# Substitutions in an antibody Fv against a sigma-70 region 2 protein

The target was an RNA polymerase sigma-70 region 2 domain-containing protein from Cytophagales.

Target sequence: MKNEELFLKKLIQNDKAAVKEIFQANVPLLLKYGHRFTNDVSLVDECLVAVFIDLWKNRATLAQNKSIKIYLLETLRHKIEEKLSQLQLKRA

Starting Fv, numbered sequentially along each chain: VH: QVQLVQSGAEVKKPGESLKISCKGSGYSITRYLIGWVRQKPGKGLEWVGIINISNSEARYSPSFQGLVTFSADKSSSTAYLQWSSLQASDTAIYYCARQPIYSDGGALDVWGQGTTVTVSS VL: QSVLTQPPSASGTPGQRVTISCSGGSSNIGSNEVNWYQQLPATAPKLLIYNNNKRASGVSDRFSGSKSGTSASLAISGLQSVDEADYFCAARDSSKKLTLFGGGTKLTVL

Modelled complex:
């Protein structure tokens, strides 16, 4: 497992393969964390994909602020909360 | 301390407009929706609808669709309920209450104190 | 707007157990969780029971809820004069896509 600093350097250098490596290393943790908020498998999977899209889009900001792992966990929670809010509105 | 504080009592005439408020404090607004509930004098509780303060998305009971408007100010954690033209039948107490986003059954776990709206000639 | 059916009144003496029923249909109580609210005179409602049988924070274990089929029940054991209030059940309705309340039950402590 390469350390977090190496992955950050690859992300800053626009190495898209680094996103895949980070994804593969963190998916089990993120799934476990996401299912603390809901047992809806498709919702968590959808949010997971969205998290890694956001990682790529915000990669420059991330290098200045937080560890990748903390960023992924916080972002996943926020995306799940957004989806749960939408579902609650539909159900009433 | 988790609180929903509503604006004061209103006495209005038919045809007048009104906007009442519900200010939340002591909790994260991204984890709750705000529901509005009406109680006419001597009657039970009626669901008016629900709003997400974070993005202003709202859903109304069919009975209230077109009769009221929900809005929100995210920066002040405040939800609003408004009428463009009040009727005597709008006379009631209006409660706001919060609903957790991970609710299985839509429970309203904290309630405001209510705003009494009286509409009479 | 449709309502869930509750008896309009109930009564008991101090120390007794009373139950308040709530009747609905397959699209509401039959397929959704039931919540219960207490409204003391001239006050806002307060959540007592959510998800059929779970007590809200700070609610006495004298209060319990249950659901069977399209009916739900609130039970109050060790009845006290402070329990004198209006009680409302509530459930989502999946077909109407709204929340229904019961008509309310006024509990009198004799």
């Amino acid at each position: 497992m390469k350390n977090e600093e190496l992955f950050l350097k690859k992300l800053i250098q626009n190495d898209k393969a680094a996103v895949k490596e980070i994804f593969q290393a963190n998916v089990p943790l993120l799934l476990k964390y996401g299912h603390r908020f809901t047992n809806d498998v498709s919702l968590v999977d959808e949010c997971l994909v969205a998290v890694f899209i956001d990682l790529w889009k915000n990669r420059a900001t991330l290098a200045q602020n937080k560890s990748i792992k903390i960023y992924l966990l916080e972002t996943l929670r926020h995306k799940i909360e957004e989806k749960l809010s939408q579902l609650q509105l539909k159900r009433a | 301390q988790v609180q929903l504080v509503q604006s004061g009592a209103e006495v209005k005439k038919p045809g007048e407009s009104l906007k009442i408020s519900c200010k939340g404090s002591g909790y994260s607004i991204t984890r709750y929706l705000i529901g509005w509930v009406r109680q006419k004098p001597g009657k039970g509780l009626e669901w008016v609808g629900i709003i997400n303060i974070s993005n202003s998305e709202a859903r109304y009971s069919p009975s209230f669709q077109g009769l009221v408007t929900f809005s929100a100010d995210k920066s002040s954690s405040t939800a609003y309920l408004q009428w463009s033209s009040l009727q005597a039948s709008d006379t009631a107490i209006y409660y706001c209450a919060r609903q957790p986003i991970y609710s299985d059954g839509g429970a309203l776990d904290v309630w405001g104190q209510g705003t009494t709206v009286t509409v009479s000639s | 707007q449709s309502v869930l059916t509750q008896p309009p009144s109930a009564s008991g003496t101090p120390g007794q157990r009373v139950t308040i029923s709530c009747s609905g249909g397959s699209s509401n109580i039959g397929s959704n969780e039931v919540n219960w609210y207490q409204q003391l005179p001239a006050t806002a409602p307060k959540l007592l029971i959510y998800n059929n049988n779970k007590r809200a924070s700070g609610v006495s274990d004298r209060f319990s809820g249950s659901k069977s089929g399209t009916s739900a029940s609130l039970a109050i054991s060790g009845l006290q004069s402070v329990d004198e209030a209006d009680y409302f059940c509530a459930a989502r309705d999946s077909s109407k896509k709204l929340t229904l309340f019961g008509g309310g039950t006024k509990l009198t402590v004799l």

All structures and effects described here were computed, and none was confirmed by experiment.

## 1. VH N55V/VL K97P

In the starting design, which served as the first reference, VH N55 (CDR-H2) made no stable target contact, and VL K97 (CDR-L3) grazed target K90, R91 and A92. The mutant was predicted to bind about as well, and the reference was kept. VH V55 remained unengaged, and VL P97 only brushed target K90 and R91. New contacts elsewhere, including a hydrogen bond from VH N52 to target S85, brought no evident benefit.

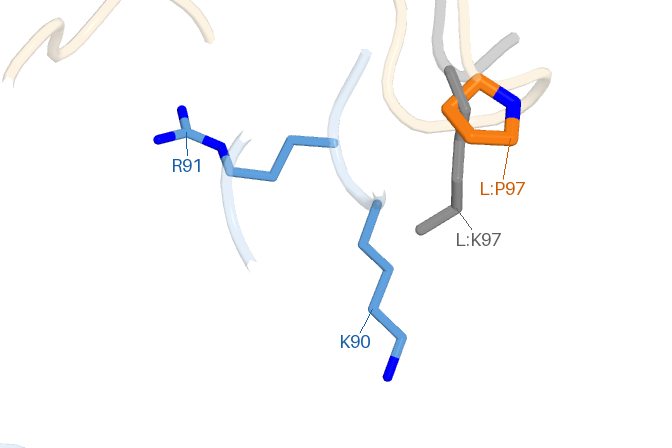
VL K97P is shown near target K90 and R91, with the old side chain gray, the new one orange and target residues blue. The close-ups each come from a single predicted structure, whose polar contacts are dashed; the text goes by what most predictions agree on, which may be fewer bonds.

## 2. VL S95I

VL S95, in CDR-L3, had no persistent contact with the target. Predicted binding held steady, and the substitution was not retained. The isoleucine also stayed clear of the target, so its added hydrophobic surface presumably went unused. The bond between VH N52 and target S85 appeared again, suggesting that it arose independently of any particular substitution.

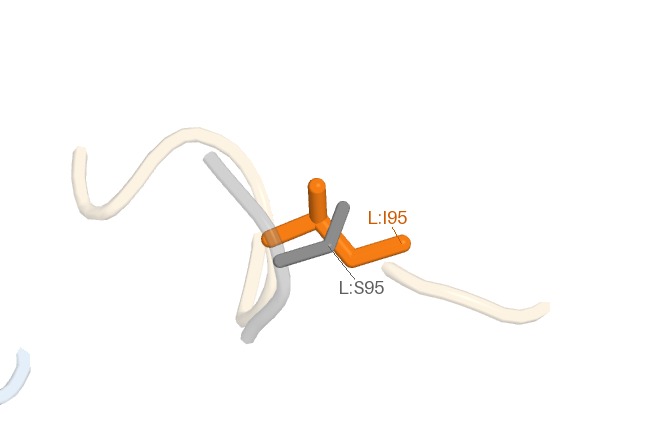
VL S95I is shown, with no target residue near enough to be drawn.

## 3. VH P100D

VH P100, in CDR-H3, lay in marginal contact with target Q88. With P100D in place, the complex was expected to be about as stable as the reference, which was kept. The aspartate was equally peripheral. VH N52 bonded to target S85, while VH R31 lost its salt bridge to target E81 and VH I101 its packing on target L84. These shifts may have offset one another.

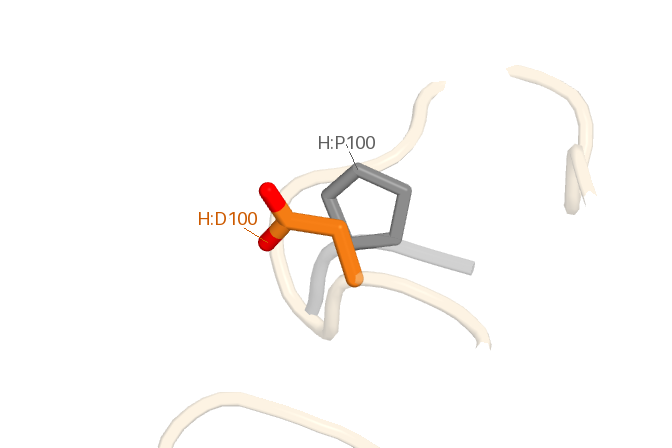
VH P100D is shown, with no target residue within drawing range.

## 4. VH R31S/N52E/I101F/Y102F

VH R31 (CDR-H1) formed a salt bridge with target E81 near the like-charged target R77, and VH N52 brushed target S85 and L89. VH I101 packed against target E81, L84 and S85 and bonded to target Q88 through its backbone, while VH Y102 rested on target L84.

Predicted binding deteriorated sharply, and the mutant was discarded. No reliable pose was obtained. Crowding by VH F101, or repulsion between VH E52 and the target's glutamates, was plausible, but no single substitution could be blamed.

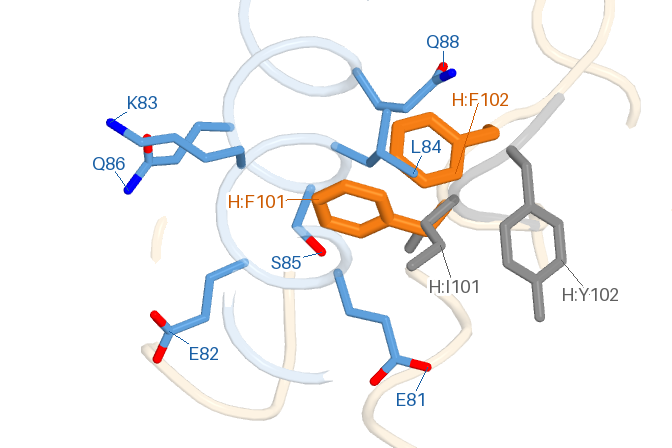
VH I101F/Y102F is shown laid onto the reference pose, near target E81, L84, S85 and Q88.

## 5. VH I101V/VL K97P

VH I101 lay against target E81, L84 and S85, with a backbone bond to target Q88, and VL K97 skimmed the target's C-terminus. The pair left predicted binding essentially unchanged and was not adopted. Valine, also β-branched but one carbon smaller, preserved all of the isoleucine's contacts. VL P97 packed on target R91, whereas VH R59 lost its packing on target L89.

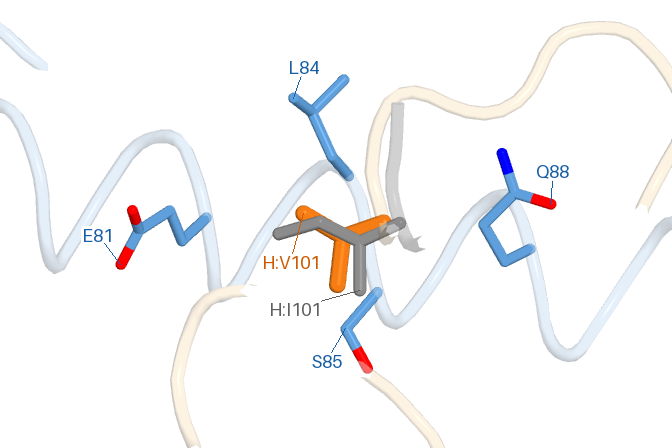
VH I101V is shown with target E81, L84, S85 and Q88.

## 6. VH P100D/VL E33Y/K96T/K97P

VH P100 grazed target Q88, and VL K97 grazed target K90, R91 and A92. Neither VL E33 (CDR-L1) nor VL K96 contacted the target consistently. This mutant was predicted to bind better and became the reference.

None of the new side chains gained a contact. Elsewhere, VH Y102 packed on target E81 and VH N52 bonded to target S85, while the VH R31 salt bridge and the packing of VH I101 on target L84 disappeared. The contacts did not clearly explain the gain. Removing two lysines near the target's basic C-terminus may have eased repulsion, but their contribution was not isolated.

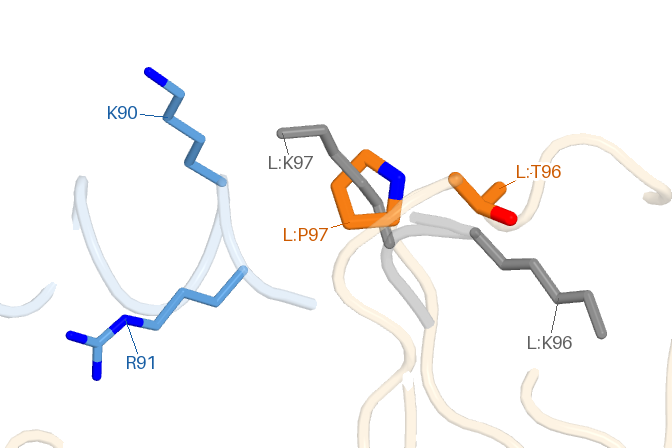
VL K96T/K97P is shown with target K90 and R91.

## 7. VH N52Q/E57I/S103A/VL R92Q

VH N52 hydrogen-bonded to target S85, VH E57 lightly touched target Q86 and L89, and the VH S103 backbone bonded to target Q88. VL R92 also bonded to target Q88 and packed on target R91 despite their like charges. Predicted binding was far worse, and the reference stood. The complex could not be placed with confidence. Disruption of the bonds around target S85 and Q88 was one possible cause.

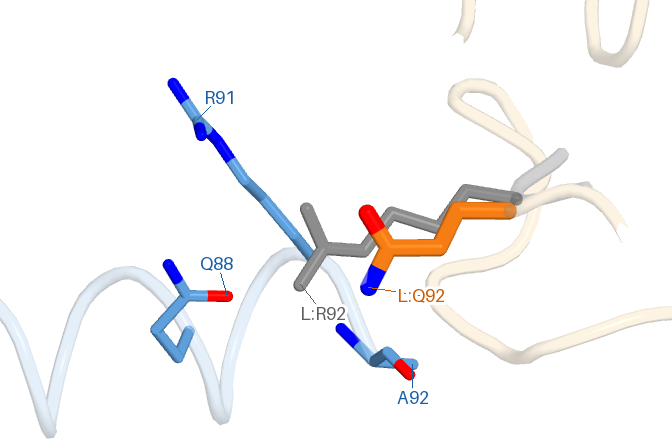
VL R92Q is shown superimposed on the reference pose, with target Q88, R91 and A92.

## 8. VH I101V

In the current reference, VH I101 packed on target E81 and S85 and kept its backbone bond to target Q88. With valine there, the complex was expected to be more stable, and this mutant became the reference.

VH V101 retained those contacts and also reached target L84. VH T30 gained packing on target H78 and a hydrogen bond to target E81, and VH R31 moved clear of target R77. The smaller side chain may have let the loops settle more closely on the helix. Because I101V had brought no gain in mutant 5, its benefit apparently depended on the surrounding sequence.

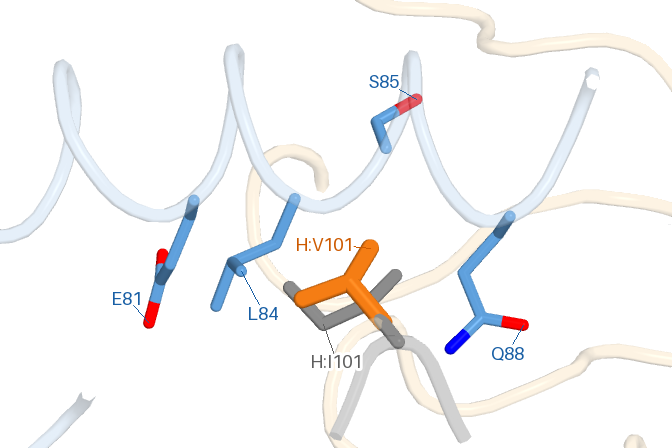
VH I101V is shown beside target E81, L84, S85 and Q88.

## 9. VH I29F/V101I/S103N/VL P97R

VH I29 had no regular target contact, and VH V101 packed on target E81, L84 and S85. The backbones of VH V101 and S103 bonded to target Q88, and VL P97 lay against target R91. Predicted binding declined, so the mutant was dropped.

Both backbone bonds survived and VH F29 stayed unengaged, but VH I101 missed target L84 and VL R97 only grazed the C-terminus. VH Q99 lost its bond to target Q88, and VH T30 its packing on target H78. Reversing the substitution of mutant 8 probably contributed.

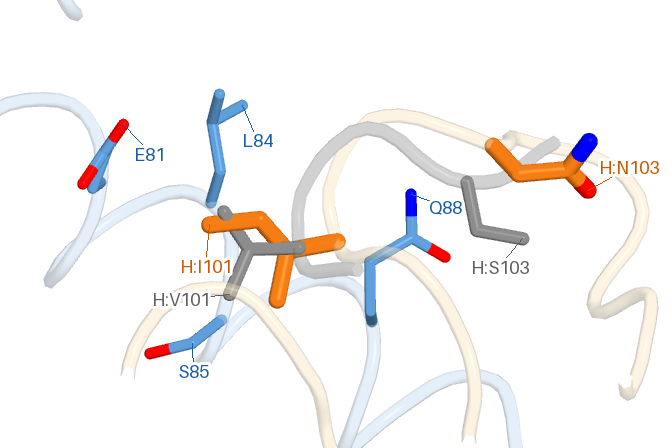
VH V101I/S103N is shown with target E81, L84, S85 and Q88.

## 10. VH R31K

VH R31 now made only slight contact with target E81. The substitution left predicted binding about where it was and was not kept. The lysine packed on target E81 but also approached target R77. A positive charge near both an acidic and a basic residue may have offered little net advantage.

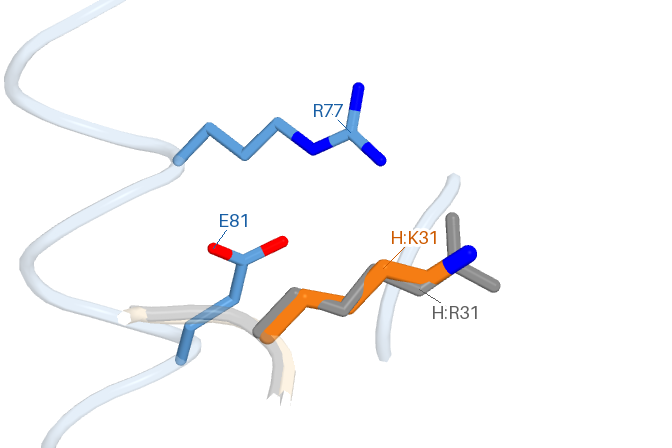
VH R31K is shown with target R77 and E81.

## 11. VH S28A/R59Q/Y102P/VL R92F

VH S28 skimmed target R77 and E81, and VH R59 skimmed target L89, K90 and A92. VH Y102 packed on target F37, E81 and L84 and hydrogen-bonded to E81, while VL R92 engaged target Q88 and R91. The mutant was predicted to bind far worse and was set aside. It yielded no dependable pose. Losing two well-connected side chains was a likely cause, and proline may also have distorted CDR-H3.

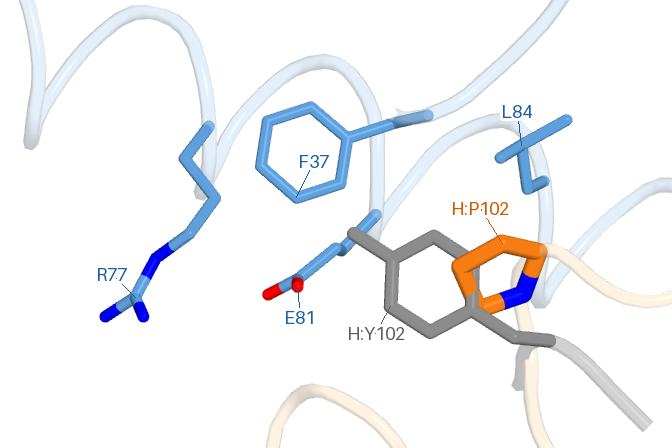
VH Y102P is shown with target F37, R77, E81 and L84.

## 12. VH Y102F

VH Y102 packed on target F37, E81 and L84, and hydrogen-bonded to the glutamate. Predicted binding worsened, and tyrosine was retained. Phenylalanine preserved the packing but lost the bond, and VH T30 no longer packed on target H78. Since only the hydroxyl had been removed, this site appeared to favor a ring that could also donate a hydrogen bond.

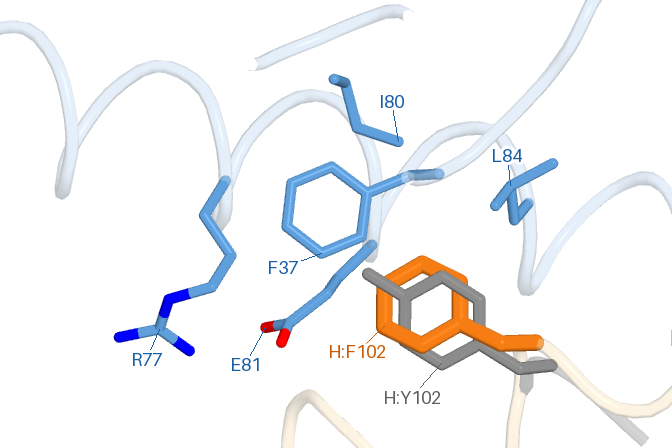
VH Y102F is shown with target F37, R77, I80, E81 and L84.

## 13. VH R59I/Y102T

VH R59 was in light contact with target L89, K90 and A92, and VH Y102 engaged target F37, E81 and L84. With both replaced, the complex was expected to be less stable, and the reference remained. VH I59 packed on target L89, but VH T102 merely brushed target F37, L84 and Q88. Threonine was probably too short to replace the tyrosine's packing or its bond to target E81, although R59I was not tested alone.

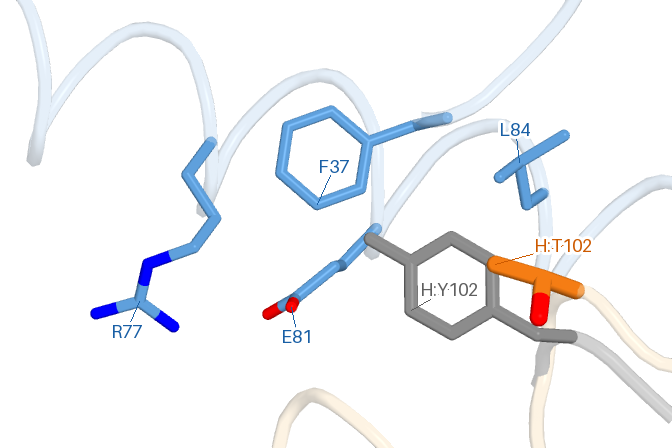
VH Y102T is shown with target F37, R77, E81 and L84.

## 14. VL P97R

VL P97 rested against target R91. Predicted binding persisted with little change, and proline was kept. The arginine exchanged that packing for a hydrogen bond to the backbone of target K90. This peripheral position seemed tolerant even of positive charge, which made P97R an unlikely sole cause of the decline in mutant 9.

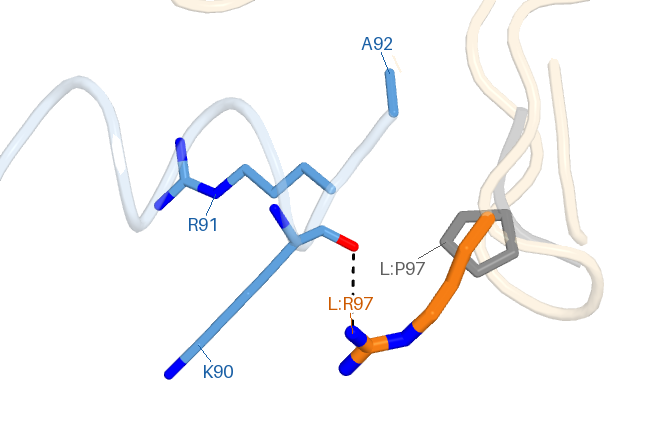
VL P97R is shown with target K90, R91 and A92.

## 15. VH T30I/R31Y/A58S/Y102G

VH T30 packed on target H78 and bonded to target E81. VH R31 and A58 grazed target E81 and L89, respectively, and VH Y102 engaged target F37, E81 and L84. The substitutions greatly weakened predicted binding and were rejected.

VH Y31 bonded to target R77 and packed on R77 and E81, and VH S58 remained marginal. However, VH I30 and G102 kept only glancing contacts. Losing their predecessors' hydrogen bonds to target E81, together with the aromatic packing, probably outweighed anything gained.

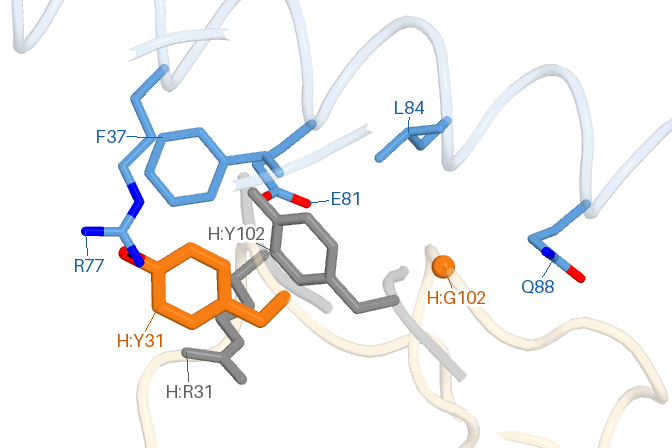
VH R31Y/Y102G is shown with target F37, R77, E81, L84 and Q88.

## 16. VH N52S/N55V

VH N52 hydrogen-bonded to target S85, and VH N55 lightly touched target E82. The mutant was predicted to bind better and became the reference.

VH S52 kept the bond with a shorter side chain, and VH V55 packed on target E82. In addition, VH L33 packed on target L89, and VH E57 gained packing and a hydrogen bond with target Q86. CDR-H2 may therefore have sat closer to the helix. N55V had brought no gain in mutant 1, and neither substitution was tested alone.

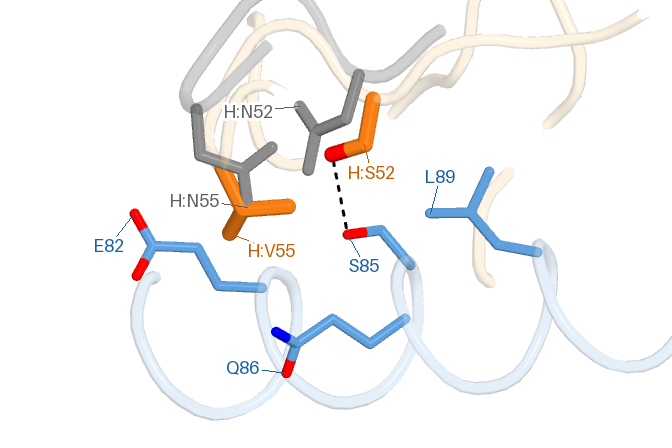
VH N52S/N55V is shown with target E82, S85, Q86 and L89.

## Final design and target preferences

Mutant 16 was the best overall, carrying VH N52S/N55V/P100D/I101V and VL E33Y/K96T/K97P. It was predicted to bind far better than the starting Fv, with a confidently modelled interface.

Final sequence: VH: QVQLVQSGAEVKKPGESLKISCKGSGYSITRYLIGWVRQKPGKGLEWVGIISISVSEARYSPSFQGLVTFSADKSSSTAYLQWSSLQASDTAIYYCARQDVYSDGGALDVWGQGTTVTVSS VL: QSVLTQPPSASGTPGQRVTISCSGGSSNIGSNYVNWYQQLPATAPKLLIYNNNKRASGVSDRFSGSKSGTSASLAISGLQSVDEADYFCAARDSSTPLTLFGGGTKLTVL

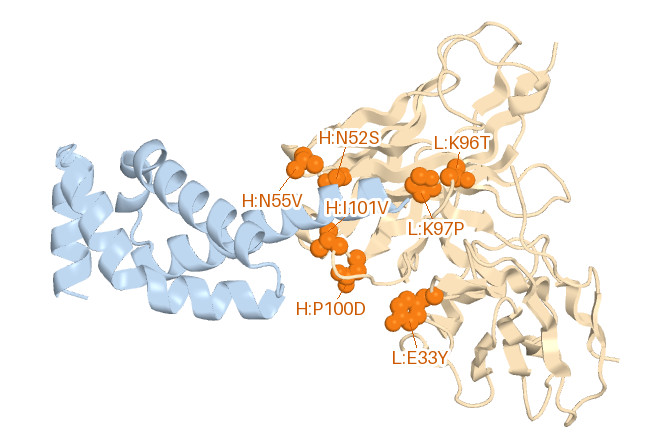
The final complex is shown with the target pale blue, the binder pale orange and side chains differing from the start as orange spheres.

The predictions favored a binder lying along the target's C-terminal helix, from H78 to the terminal A92. Target Q88 was a hydrogen-bonding hub for VH Q99, VL R92 and the backbones of VH V101 and S103. Target E81 bonded to VH T30 and Y102, and the tyrosine ring covered target F37 and L84. VH R59 packed on target L89 and A92, while VH D104 and VL R92 and P97 engaged target R91.

The clearest predicted preferences were tyrosine at VH 102 and, in the later background, compact valine at VH 101. A small polar residue at VH 52 facing target S85 was favored together with valine at VH 55 facing target E82. That glutamate also formed a salt bridge with framework VH K74.

The predictions argued against removing the hydroxyl or ring at VH 102 and against enlarging VH 101. Every mutant lacking a reliable pose had altered two of VH N52, VH Y102 and VL R92, so combined changes there appeared risky. Single substitutions at VH 31, VH 100, VL 95 and VL 97 made little predicted difference.